Engineer: What surface of the target does the binder cover?

Analyst: The target is a dinitrogenase iron-molybdenum cofactor biosynthesis domain-containing protein from a Thermoproteota archaeon, possibly just one domain of it. The covered surface brings together a loop bearing two phenylalanines, the edge of a strand, and a helix face with both aliphatic and basic side chains. All structures and outcomes here come from computation, with no experimental test behind them.

Engineer: The target sequence is MVRLVIPISRPRGFFSEIASKPGEIRQLAVVELGDTGALEEIGFLDTSNIHPEFLSEVFLELEPDAVLANPLDENAVALMLENGVVALAGDCKTLKDVIRAYLSGSLVPIVPWSDYDLERPLN

The starting design, a 67-residue minibinder, is PTFSKDEFFAMADYVEENEELLKRVIQGDEDAIAEAEGELGEDPFRMVVKLFLQKEGLIPSFKYRFN

Here is the predicted structure of the unmutated complex.
């Protein structure tokens, strides 16, 4: 079972628009994929009443395996990676396109622009 | 009724390809309804209308389950 979390700026169901900035996030799409990669469920969580500075905590509480990181700043991406969450990016405008891109393997993992920032030396 | 992933994507593609027809459907145009329902069948037609209403922002997003 794989859980993918996708930040939404304009709720339109399957045609929802993807957020490009933290302040644009109004909803999270929660996509459940089975062991064979079959799409099993799409759910939605309204986050319009949650201040953007707390959204990383909401992402982690959902226990995702991956997030679409398009609207996430560097600190939020780093926090996802530290918690074992894959950060994905893609040139997709809608939820439909993101899910299709994920299933075809065309979303790209965000590699921290420096992996040594995540592997700190002992003091 | 539930749909497979492929059926769901096909219905979503239908929505994008037939927006003008579906605008007439939600306005109650009987010829548009007959055309769309005749092409899709009853259950896919109902889902397509729901997807279109969501796309237009007229109803909220609902959970989707797949078989």
């Amino acid at each position: 079972m794989v859980r993918l979390v996708i930040p939404i700026s304009r709720p339109r169901g399957f045609f929802s628009e993807i957020a490009s900035k933290p302040g644009e996030i109004r909803q999270l799409a929660v996509v459940e994929l089975g062991d064979t990669g079959a799409l099993e469920e799409i759910g939605f969580l309204d986050t319009s009443n949650i201040h953007p500075e707390f959204l990383s905590e909401v992402f982690l509480e959902l226990e995702p395996d991956a997030v679409l990181a398009n609207p996430l700043d560097e600190n939020a991406v780093a926090l996802m990676l530290e918690n074992g969450v894959v950060a994905l990016a893609g040139d997709c405008k809608t939820l439909k396109d993101v899910i299709r891109a994920y299933l075809s393997g065309s979303l790209v993992p965000i590699v921290p622009w420096s992996d040594y920032d995540l592997e700190r030396p002992l003091n | 009724p539930t749909f497979s992933k492929d059926e769901f994507f096909a219905m979503a593609d239908y929505v994008e390809e037939n927006e003008e027809l579906l605008k007439r459907v939600i306005q109650g145009d009987e010829d548009a309804i007959a055309e769309a329902e005749g092409e899709l069948g009853e259950d896919p037609f109902r889902m397509v209308v729901k997807l279109f209403l969501q796309k237009e922002g007229l109803i909220p997003s609902f959970k989707y389950r797949f078989n």

How do they fit together?

Analyst: Helix 1 of the binder lies against the target's F14 and F15 and its helix residues K96, I99, R100 and L103. Binder helix 3 meets the same phenylalanine loop, and a short binder strand pairs with the target's strand from E40 to I42.

Engineer: Take the starting design as the current lead. In helix 3, the binder's K55 rests against the target's F15. What does K55→Y do?

Analyst: It is predicted to destabilize the complex. The design has no reliable binding pose, so I can't describe the tyrosine's contacts. Lysine can lay its flexible hydrocarbon stem along an aromatic ring, and a rigid tyrosine may not fit the same space.

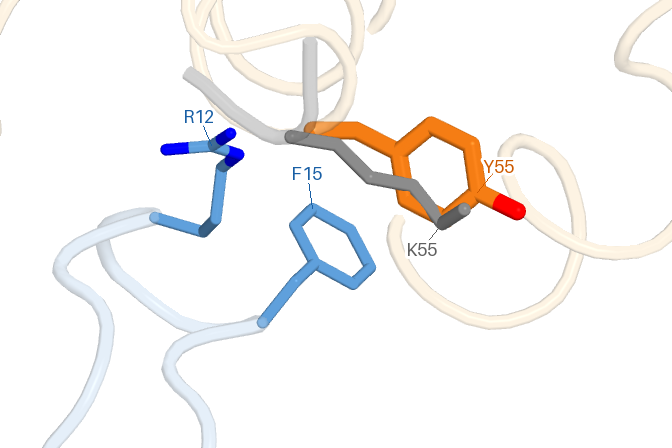
K55→Y beside target R12 and F15, with the old side chain in gray, the new one in orange and target residues in blue. These views use one predicted model apiece and draw its polar contacts as dashes; the text follows the consensus of the predictions, so the two can differ.

Engineer: How about K55→I, putting an aliphatic side chain next to F15?

Analyst: The complex is again predicted to be destabilized, and the binder's placement becomes uncertain. Hydrophobicity alone seems insufficient here. Isoleucine is shorter, uncharged and branched near the backbone, and any of those differences could matter.

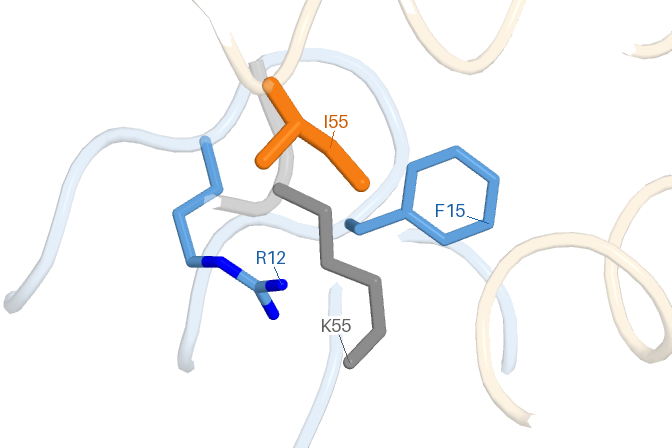
K55→I with target R12 and F15.

Engineer: On the binder's strand, Y64 contacts target F14, I42 and F44, and its backbone hydrogen-bonds to that of I42. What happens with Y64→K?

Analyst: That substitution is predicted to destabilize the complex, leaving no trustworthy pose. Lysine could in principle keep the backbone bond, so the likelier problem is trading a ring for a charged chain among hydrophobic neighbors.

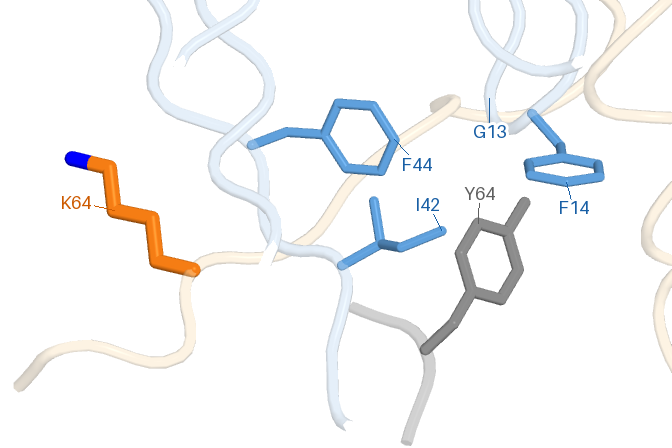
Y64→K, laid onto the earlier design's pose, with target G13, F14, I42 and F44.

Engineer: The binder's T2 is in a loop and has no lasting contact with the target. And T2→V?

Analyst: Predicted stability is essentially unchanged. Valine has much the same shape and also stays clear of the target. The current lead keeps its threonine.

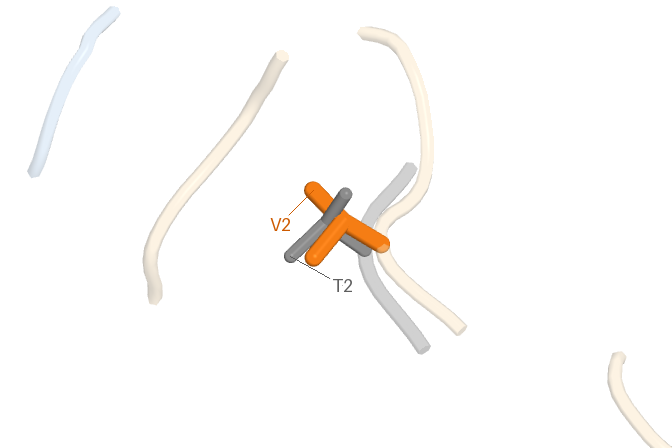
T2→V, with no target residue near enough to draw.

Engineer: Q54, in binder helix 3, sits against the target's G13. What comes of Q54→G?

Analyst: Destabilization is predicted, with no well-defined docking. The target's glycine leaves its backbone exposed, and glutamine may fill the space above it. A glycine in the binder removes that cover and could also loosen the helix.

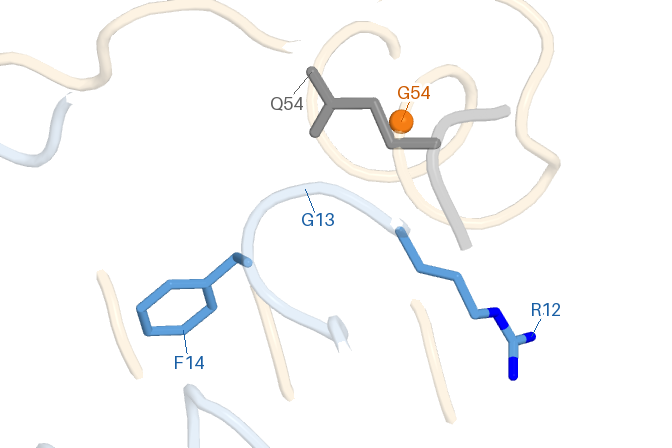
Q54→G with target R12, G13 and F14.

Engineer: L51, on the same helix, only grazes target F14 and F15. How does L51→K fare?

Analyst: It is predicted to destabilize the complex, and the pose is no longer dependable. Such light contact hardly explains that. The leucine may support the binder's own packing, or a charge may be unwelcome so near the two rings.

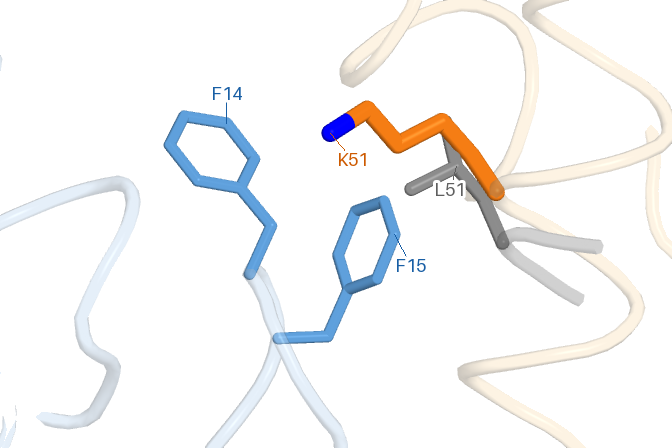
L51→K with target F14 and F15.

Engineer: Back at the lysine lying on target F15, what about K55→H?

Analyst: Histidine is predicted to destabilize the complex too, with no clear binding arrangement. Tyrosine, isoleucine and histidine all lack lysine's flexible reach and dependable positive charge. These designs can't tell us which property counts more.

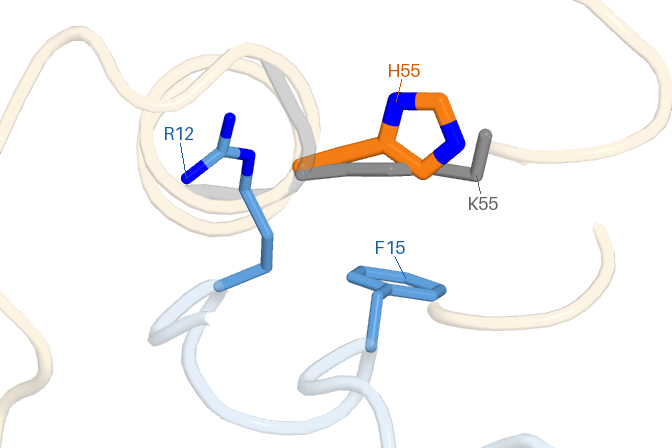
K55→H with target R12 and F15.

Engineer: The binder's F66 lies along target L39, E40, E41 and I42, with a backbone hydrogen bond to E40. What does F66→D give?

Analyst: A complex predicted to be less stable, in which the binder can't be placed with confidence. Aspartate gives up the ring that covers L39 and I42 and brings negative charge near two glutamates. Both probably contribute.

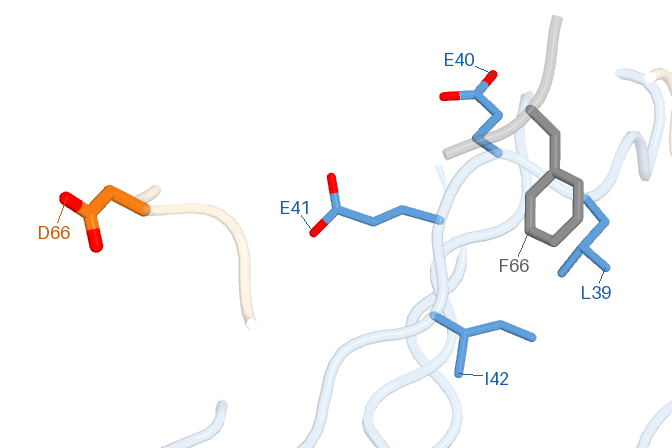
F66→D, overlaid on the earlier design's pose, with target L39, E40, E41 and I42.

Engineer: And Y64→W, replacing the ring that touches target F14, I42 and F44 with a larger one?

Analyst: Tryptophan is predicted to destabilize the complex, and no convincing pose emerges. Taken with the lysine result, this suggests a site that fits tyrosine's size and shape, where simply being aromatic isn't enough.

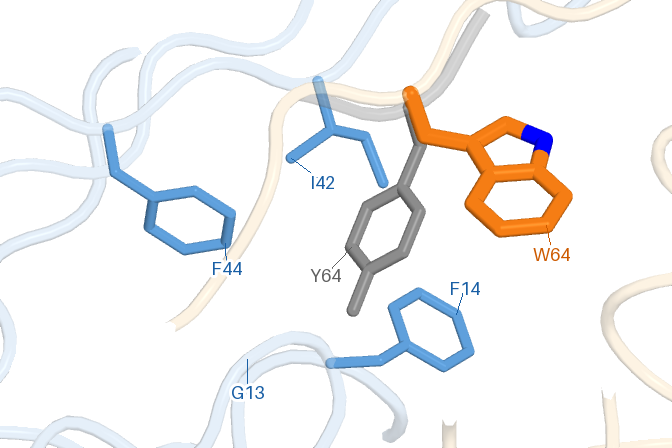
Y64→W with target G13, F14, I42 and F44.

Engineer: In binder helix 1, K5 leans on target L39 and L103. What is the effect of K5→Q?

Analyst: It is predicted to stabilize the complex, and this design becomes the current lead. Q5 still touches L39 and gives up L103, but it adds a hydrogen bond to the L39 backbone. A neutral amide with a polar partner probably suits this spot better than a charge beside leucines.

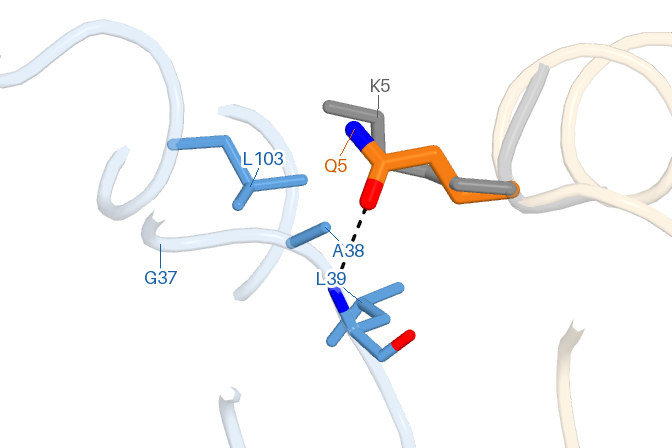
K5→Q with target G37, A38, L39 and L103.

Engineer: S61, in the loop before the binder's strand, hydrogen-bonds to the backbone of target G13 and touches F44. What about S61→N?

Analyst: This is predicted to stabilize the complex greatly, so N61 joins Q5 in the current lead. Asparagine keeps both of serine's interactions, adds hydrogen bonds to target S16 and Q27, and contacts P11. Elsewhere, binder Y64 gains contact with G13, while K55 loses a hydrogen bond involving the backbone at target R12. The amide reaches farther than a hydroxyl and can donate and accept at once, which likely lets it bridge the target's loop and Q27 on a nearby strand.

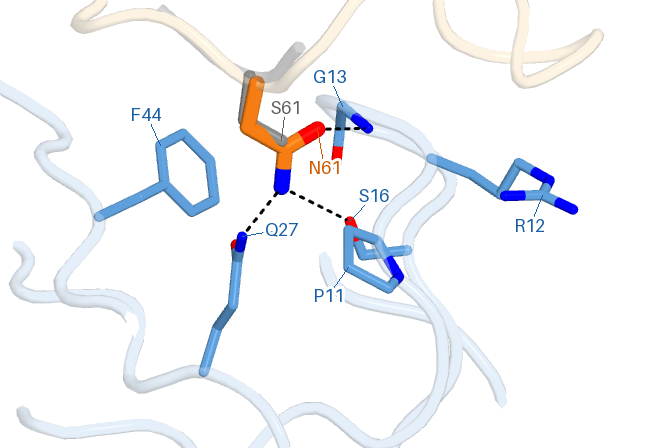
S61→N with target P11, R12, G13, S16, Q27 and F44.

Engineer: On that lead, Q54 still covers target G13. How does Q54→Y do?

Analyst: Strong destabilization is predicted, and the binder's position becomes unclear. Tyrosine may crowd the target's loop. Since both a much smaller and a larger residue do worse, I infer that glutamine's intermediate size suits the gap.

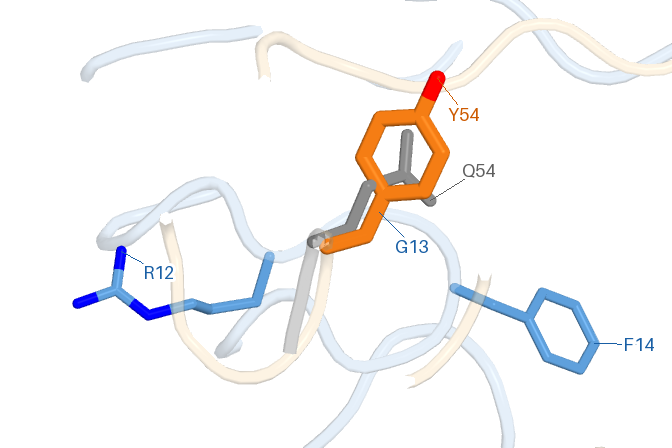
Q54→Y with target R12, G13 and F14.

Engineer: E37, in binder helix 2, makes no consistent contact with the target. What does E37→F change?

Analyst: The complex is predicted to be about as stable as before. Phenylalanine finds no steady partner on the target either, so its hydrophobic surface apparently goes unused. It isn't carried forward.

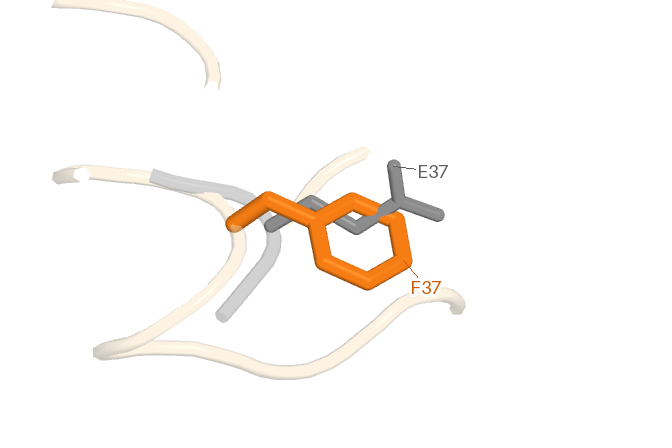
E37→F, with no target residue close enough to show.

Engineer: R65, on the binder's strand, forms a salt bridge with target E41. And R65→K?

Analyst: The prediction is roughly neutral, and the current lead retains arginine. K65 only brushes E40 and E41, without the salt bridge. That pairing may be worth little, perhaps because lysine preserves the general attraction and binder K63 also pairs with E41 in the lead.

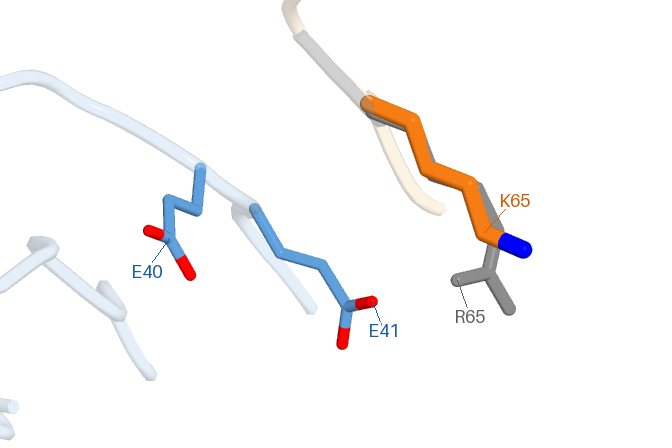
R65→K with target E40 and E41.

Engineer: The binder's N61 hydrogen-bonds to target S16, Q27 and the G13 backbone, and touches P11 and F44. What happens with N61→H?

Analyst: It is predicted to destabilize the complex severely. Histidine keeps the bond to Q27 and rests against P11, G13 and F44, but the hydrogen bonds to G13 and S16 disappear. Binder Q54 also loses contact with G13, while binder E16 gains packing against target K96. The bulkier ring probably can't align its polar atoms with the loop as the amide does, and packing doesn't appear to compensate.

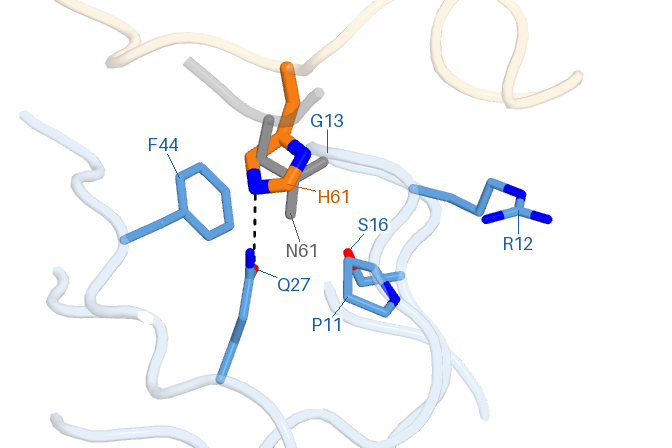
N61→H with target P11, R12, G13, S16, Q27 and F44.

Engineer: K55 still lies on target F15. What does K55→I do now that the binder has Q5 and N61?

Analyst: Here it is predicted to destabilize the complex sharply, again without a credible pose. The preference for lysine persists although the current lead lacks the bond to R12. That points toward the side chain itself, possibly its fit along F15.

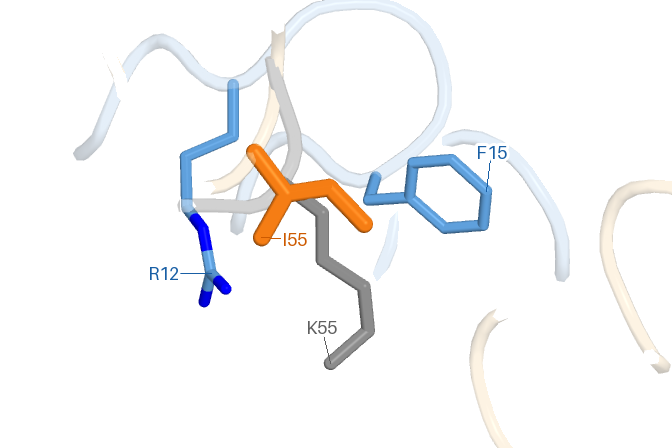
K55→I in the binder carrying Q5 and N61, with target R12 and F15.

Engineer: E7, in binder helix 1, has no persistent target contact. What about E7→T?

Analyst: The substitution is predicted to stabilize the complex, making this design the current lead. Threonine has no steady contact with the target either, so the interface doesn't explain the gain. An indirect effect on the binder's charge or helix is possible, but speculative.

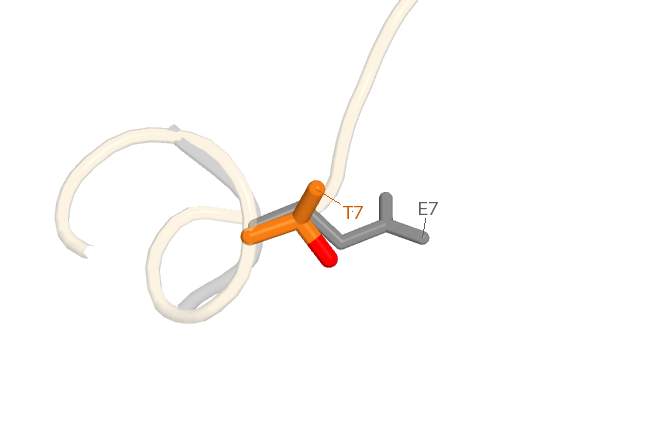
E7→T, with no target residue within drawing range.

Engineer: Which design comes out best overall?

Analyst: The one combining K5→Q, S61→N and E7→T. Its complex is predicted to be far more stable than the starting one, with a confidently modelled interface, and the largest step comes from S61→N.

Its sequence is PTFSQDTFFAMADYVEENEELLKRVIQGDEDAIAEAEGELGEDPFRMVVKLFLQKEGLIPNFKYRFN

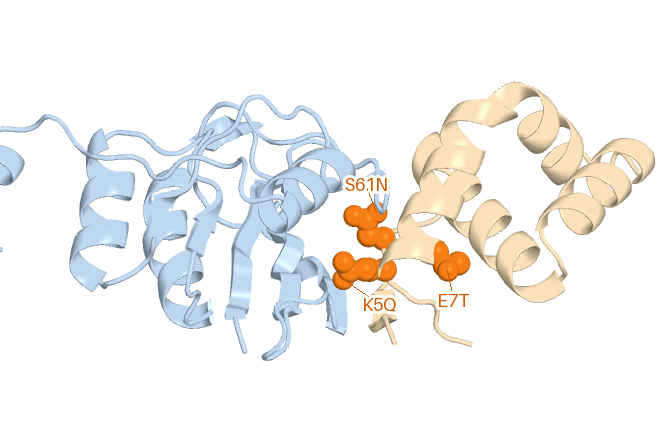
The whole final complex, with the target in pale blue, the binder in pale orange and the side chains that differ from the start as orange spheres.

Engineer: So what does this target want from a binder?

Analyst: The predictions favor a close fit around its P11 to S16 loop. On the binder, that means asparagine at 61 to link the G13 backbone, S16 and Q27, glutamine at 54 over G13, and lysine at 55 along F15, with leucine kept at 51. Along the target's strand, they favor backbone pairing with tyrosine at 64 and phenylalanine at 66 covering the hydrophobic side chains, while 65 tolerates either arginine or lysine. Glutamine at 5 supplies a hydrogen bond to the L39 backbone, and threonine at 7 is favored for unclear reasons.

Binder helix 1 also contributes F8, F9, A12 and V15 against the target's hydrophobic surface, D13 paired with K96 and R100, and E16 paired with K96, though no substitution probes these. The predictions argue against placing charges at 51, 64 or 66, removing the side chain at 54, or fitting bulkier rings at 54, 55, 61 or 64.